Mutations in a minibinder against a bacterial DUF5615 domain-containing protein

The target was a DUF5615 domain-containing protein from bacteria.

Target sequence: MTFIKFHLDENVENAIAEGLRRRNIDVTTTAEVNLIGASDEQQTTFALTQKRIIFTHDADFLRLHQRQVEHAGIIYCRQGRRSIGEILQALWRIYLSHTTESMYQRLEFI

Starting binder sequence: NKLKILFKIIMKSLVNIFKEIFGEEEKEGIIELQDIGMDIMDELIEYEEDNEEAFEKLVKKALRKFIKIVKRYQ

Predicted structure:
Amino acid sequence: MTFIKFHLDENVENAIAEGLRRRNIDVTTTAEVNLIGASDEQQTTFALTQKRIIFTHDADFLRLHQRQVEHAGIIYCRQGRRSIGEILQALWRIYLSHTTESMYQRLEFI
Amino acid sequence: NKLKILFKIIMKSLVNIFKEIFGEEEKEGIIELQDIGMDIMDELIEYEEDNEEAFEKLVKKALRKFIKIVKRYQ
Repeated sequence: MTFIKFHLDENVENAIAEGLRRRNIDVTTTAEVNLIGASDEQQTTFALTQKRIIFTHDADFLRLHQRQVEHAGIIYCRQGRRSIGEILQALWRIYLSHTTESMYQRLEFI
Repeated sequence: NKLKILFKIIMKSLVNIFKEIFGEEEKEGIIELQDIGMDIMDELIEYEEDNEEAFEKLVKKALRKFIKIVKRYQ
């Protein structure tokens, strides 16, 4: 049983990282790993190397998936579509339903 | 922190057991079980330190709710 680890894009609310950590879920943010300003490809490479699922509001990650760029999993939510609590609930559902392995190259919309 | 990790293991196992018994296509039951897990985790995280008594109570609560869901699918 392999638990999902997350990587949050720079536009993702800090409260999401905090909520995941309160539930003892492993997460990194772009700021914490000094990737602010890095290309989406650089962030995807970082996440892939660490087997972290990217959560993002940035549609550029959808285009990465469409271009068949290798990634460890992408979860996309349009900015403003969901509250912090709704995002945390959706991420929790994915966390319980998937593994690091089952998320590889997978794109999920929430 | 150890009890939070253990609770997540328990919930992931219950979701997997439900899927094995009834199939992954039973999305409503799976989601209900996952949401119960989050509700109970939210109770558990209100304890600043590991609390074995609270943990035992909350795990029993999760198992009773799991049994109730399973009975509806039999």

All structures and effects on binding described here were computational predictions, not measurements.

The first candidate, with leucine in place of binder Ile30, was computed to be favorable relative to the starting design and became the incumbent. Either side chain, on the second helix, only grazed target Ser97. Elsewhere, binder Lys19 and Asp35 gained packing against target Ser97 and Gln89, while binder Lys8 lost contacts with target Arg23 and Trp92. These mixed shifts did not clearly explain the gain.

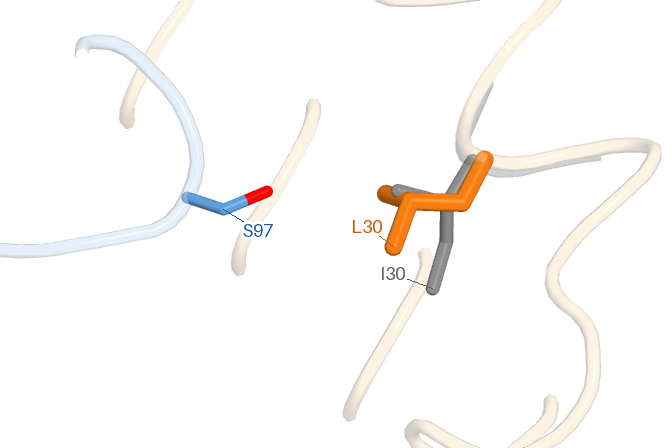
Leucine (orange) in place of binder Ile30 (gray), with target Ser97 (blue). Only one of the repeated predictions is pictured each time, with dashes for its possible hydrogen bonds; the text counts only contacts that most of the models share.

Leucine in place of binder Ile9, aspartate in place of Gln34 and tryptophan in place of Ile45 were together computed to be strongly unfavorable. In the incumbent, the isoleucines lay against target Phe3 and Arg22, and the glutamine hydrogen-bonded to target Ser97 and the Arg93 backbone. The candidate could not be placed reliably on the target, and no single mutation could be blamed.

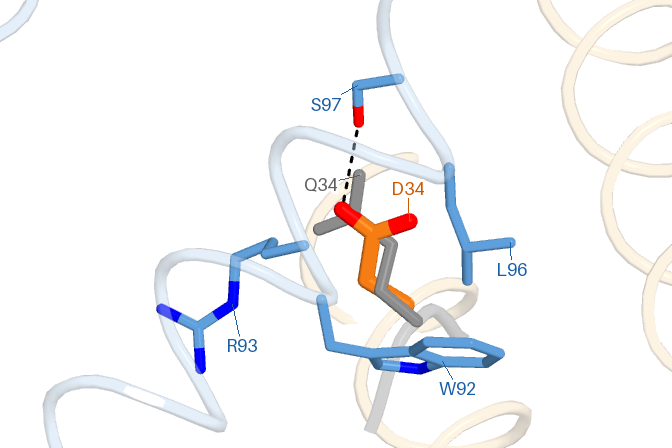
Aspartate in place of binder Gln34, with target Trp92, Arg93, Leu96 and Ser97.

A candidate with glutamate in place of binder Met11, arginine in place of Met38 and leucine in place of Asp42 was computed to be far less favorable than the incumbent. Previously, binder Met11 had rested on target Leu96, Met38 had contacted target Arg23, Leu88, Gln89 and Trp92, and Asp42 had formed a salt bridge with target Arg23. The binder now sat differently, with the glutamate against target Met1 and the arginine against target Ser97. Charging two nonpolar positions while removing an ion pair probably undermined the original arrangement.

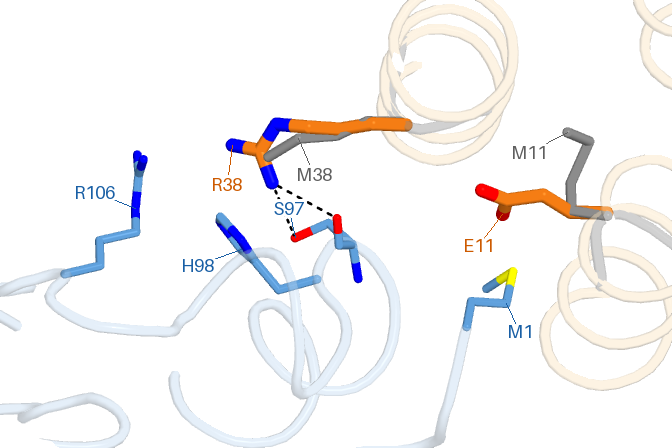
Arginine in place of binder Met38 and glutamate in place of Met11, with the old binder laid onto the new pose beside target Met1, Ser97, His98 and Arg106.

Asparagine in place of binder Ile31 was computed to be favorable and was carried forward with Leu30. Both residues at this second-helix position lay against target Arg93, and binder Lys12 gained a hydrogen bond to the backbone of target Leu96. A polar amide may have suited the charged arginine better than a hydrocarbon did.

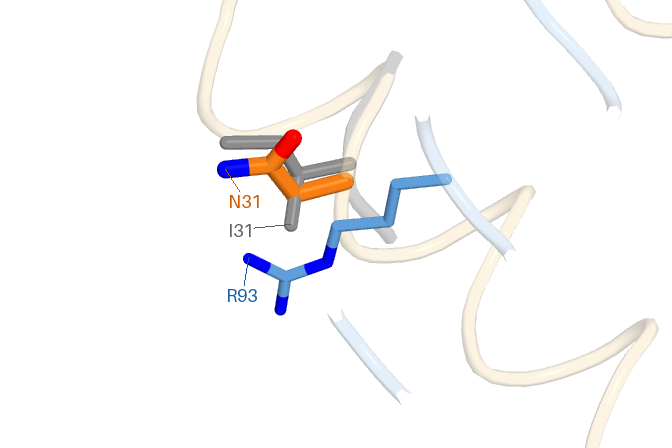
Asparagine in place of binder Ile31, with target Arg93.

With aspartate in place of binder Ile45, the computed effect was unfavorable. Packing against target Arg22 gave way to a salt bridge, and binder Lys4 gained a hydrogen bond to that arginine's backbone, but binder Glu46 lost its own salt bridge to it. The mutation thus appeared to exchange one ion pair for another at the cost of a nonpolar contact.

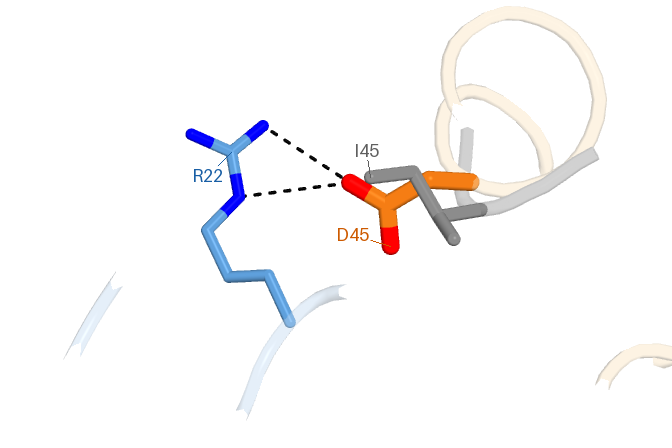
Aspartate in place of binder Ile45, with target Arg22.

Threonine in place of binder Lys4, early in the first helix, was computed to be neutral and was not retained. The lysine had leaned on target Asn24, whereas the threonine hydrogen-bonded to it, apparently an even trade.

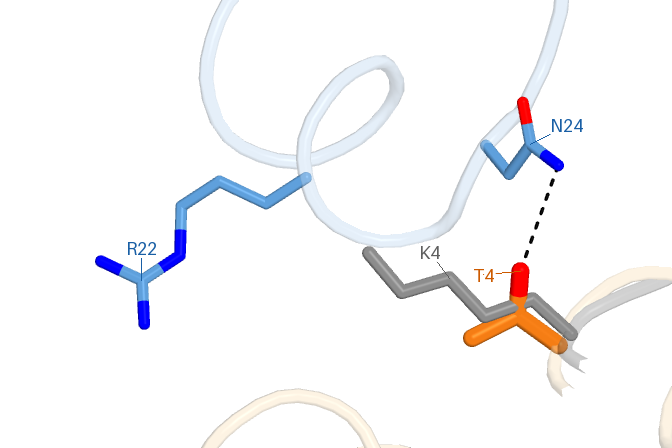
Threonine in place of binder Lys4, with target Arg22 and Asn24.

Glutamine in place of binder Lys19 made little computed difference, and the incumbent stood. The lysine had touched target Ser97 and hydrogen-bonded to its backbone, while the glutamine scarcely reached it. Binder Gln34 also lost its bond to that serine, but binder Val15 and Ile45 gained packing against target Ser97 and Arg23. Either the lost bonds mattered little or the new packing offset them.

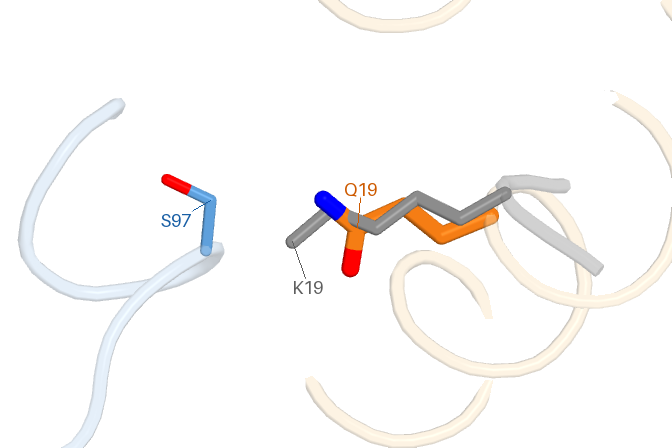
Glutamine in place of binder Lys19, with target Ser97.

Lysine in place of binder Ser13 was computed to be neither favorable nor unfavorable and was not kept. Although a few contacts shifted elsewhere, neither residue at this first-helix position engaged the target consistently, which probably explained the tolerance.

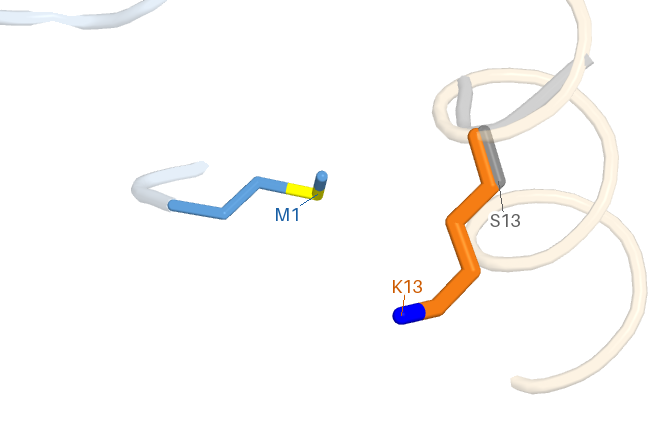
Lysine in place of binder Ser13, with target Met1.

Isoleucine in place of binder Asp42 was computed to be strongly unfavorable. It removed the second-helix carboxylate that had paired with target Arg23, and no dependable binding mode was predicted. This suggested that the salt bridge was an anchor, consistent with the earlier candidate that carried leucine here.

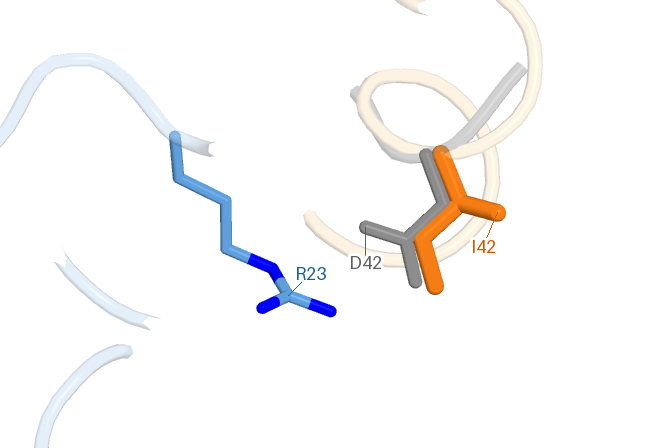
Isoleucine in place of binder Asp42, with the variant laid onto the earlier design's pose beside target Arg23.

For tryptophan in place of binder Met11, the computed outcome was highly unfavorable. The methionine had reached from the first helix to target Leu96, but with tryptophan the binder's placement became uncertain. A rigid indole was probably too large for a space that accommodated a flexible chain.

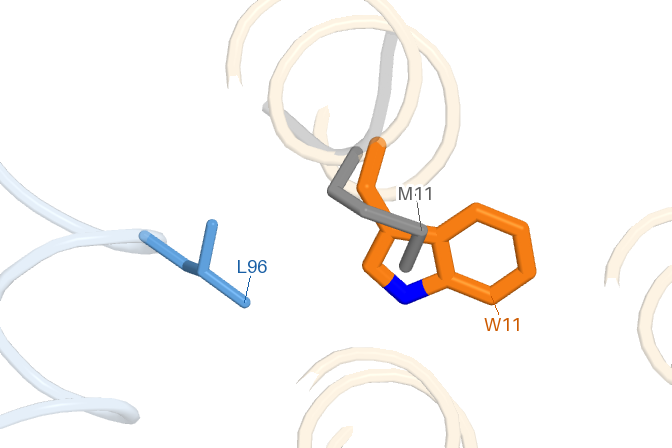
Tryptophan in place of binder Met11, with target Leu96.

Glutamate in place of binder Lys12 was computed to be strongly unfavorable. It kept the packing against target Met1 and Phe3, but lost the lysine's packing against target Leu96 and its hydrogen bonds to the backbone of target Tyr95, Leu96 and His98. These residues lay at the C-terminal end of a helix, where exposed carbonyl oxygens typically attract an ammonium group and repel a carboxylate. The lysine therefore seemed to cap the target helix.

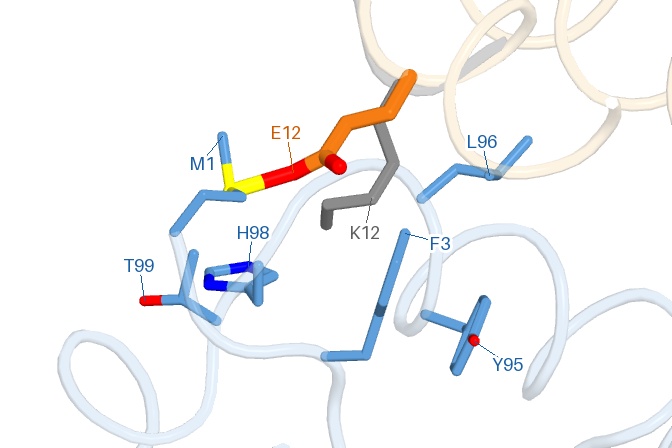
Glutamate in place of binder Lys12, with target Met1, Phe3, Tyr95, Leu96 and His98.

Phenylalanine in place of binder Gln34 was computed to be unfavorable by a wide margin. The backbone hydrogen bond with target Trp92 persisted and the ring contacted target Arg93, Leu96 and Ser97, but the glutamine's bonds to Ser97 and the Arg93 backbone disappeared. Binder Val15 and Asp35 also lost packing against target Leu96 and Gln89, suggesting that the bulky ring wedged the neighboring surfaces apart.

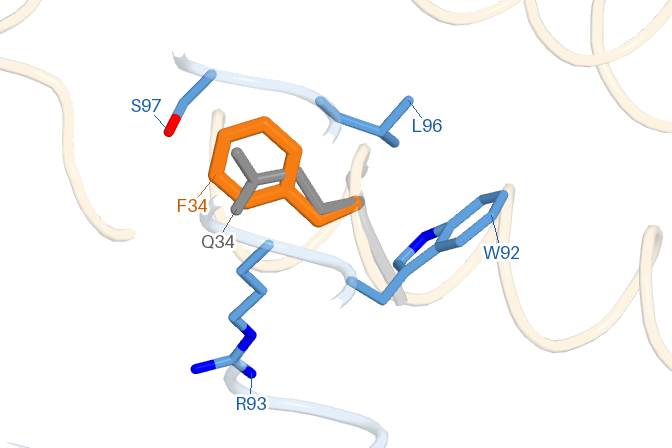
Phenylalanine in place of binder Gln34, with target Trp92, Arg93, Leu96 and Ser97.

A candidate with phenylalanine in place of binder Met38 was computed to be about level with the incumbent, which was retained. Like the methionine, the ring met target Arg23, Leu88, Gln89 and Trp92, and extra contacts by binder Lys4 and Lys8 brought no evident benefit. This patch apparently had room for either hydrophobic side chain.

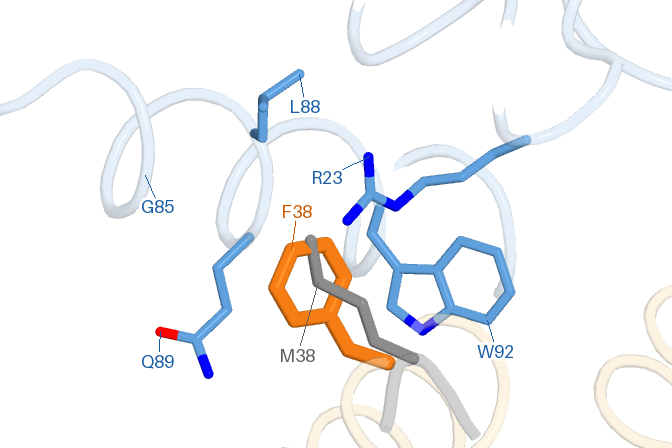
Phenylalanine in place of binder Met38, with target Arg23, Leu88, Gln89 and Trp92.

Combining isoleucine in place of binder Val15, tryptophan in place of Asp35 and phenylalanine in place of Met38 was computed to be strongly unfavorable. No reliable arrangement of the complex emerged. The valine had contacted target Leu96, and the aspartate had lain against target Gln89 while forming a salt bridge with target Arg93. Since the phenylalanine alone had been neutral, the loss probably arose from the other mutations or from the combination.

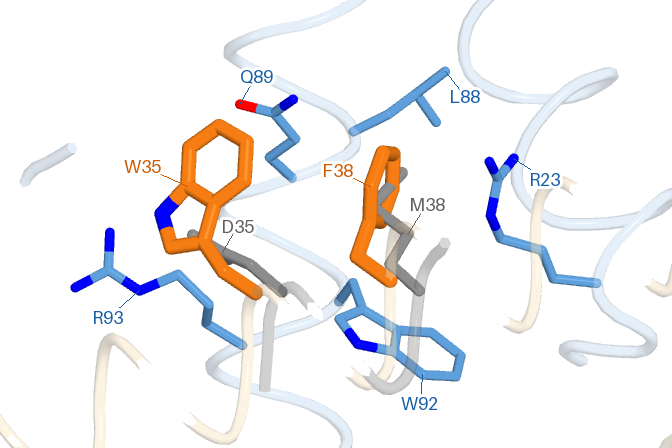
Phenylalanine in place of binder Met38 and tryptophan in place of Asp35, with target Arg23, Leu88, Gln89, Trp92 and Arg93.

On its own, isoleucine in place of binder Val15 was computed to be unfavorable. Whereas valine had sat against target Leu96, the larger residue only brushed target Leu96 and Ser97, implying a poorer fit. The penalty was smaller than for the preceding combination, hinting that tryptophan at binder position 35 had added to that loss.

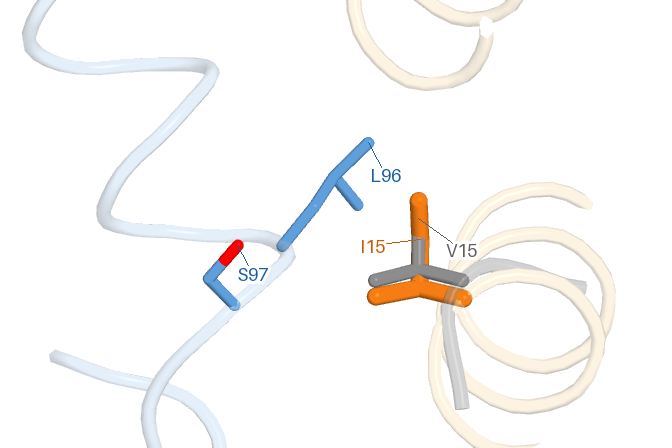
Isoleucine in place of binder Val15, with target Leu96 and Ser97.

Methionine in place of binder Asn16, isoleucine in place of Leu30 and alanine in place of Gln34 were jointly computed to be favorable, giving a new incumbent. The asparagine had grazed target Met1, whereas the methionine made no persistent contact, and position 30 remained marginal to target Ser97. Alanine kept the backbone hydrogen bond with target Trp92 and the packing against target Arg93 and Leu96, but gave up the glutamine's other hydrogen bonds, which were apparently dispensable here.

Elsewhere, binder Val15 gained contact with target Ser97, binder Lys12 lost packing against target Leu96, binder Glu46 lost its salt bridge with target Arg22, and binder Lys27 approached the like-charged target Arg106. A small residue at position 34 may have let the helices settle better, but the contacts did not clearly explain the gain, and no mutation could be credited alone.

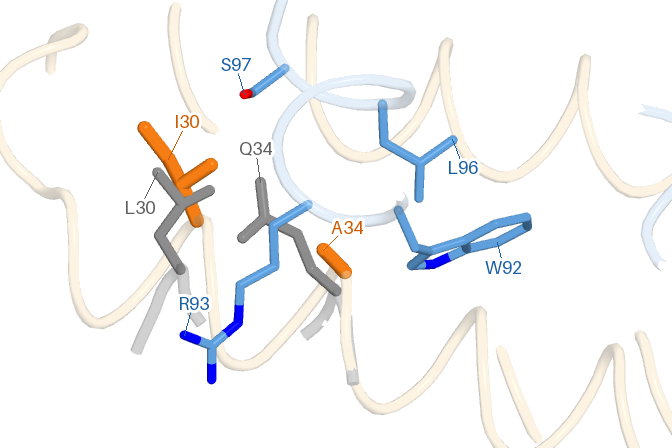
Alanine in place of binder Gln34 and isoleucine in place of Leu30, with target Trp92, Arg93, Leu96 and Ser97.

This last candidate was the best overall and was computed to be far more favorable than the starting design, with a confidently predicted interface. It carried Met16, Asn31 and Ala34, position 30 having reverted to isoleucine.

Final binder sequence: NKLKILFKIIMKSLVMIFKEIFGEEEKEGINELADIGMDIMDELIEYEEDNEEAFEKLVKKALRKFIKIVKRYQ

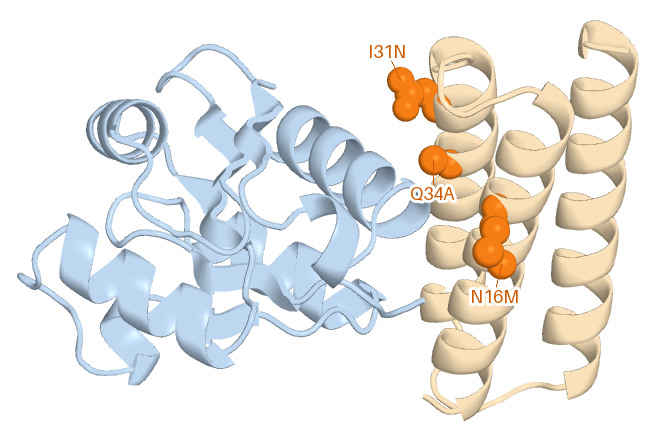
The final complex, with the target in pale blue, the binder in pale orange and side chains that differ from the start as orange spheres.

Overall, the predictions favored two binder helices fitted closely around target Trp92 and Leu96, with charged anchors on either side. The best-supported anchors were binder Lys12, donating hydrogen bonds to the end of a target helix, and binder Asp42, paired with target Arg23. Between them, the preferred binder residues were methionine at 11, valine at 15, and methionine or phenylalanine at 38. Facing target Arg93, the best design had a polar asparagine at 31, an acidic aspartate at 35 and a small alanine at 34, although only the asparagine's benefit was isolated. Binder positions 4, 13 and 19 tolerated the substitutions tried. The predictions argued against added bulk at binder positions 11, 15 and 34, charge reversal at 12, a hydrophobic residue at 42, and trading the nonpolar isoleucine at 45 for aspartate.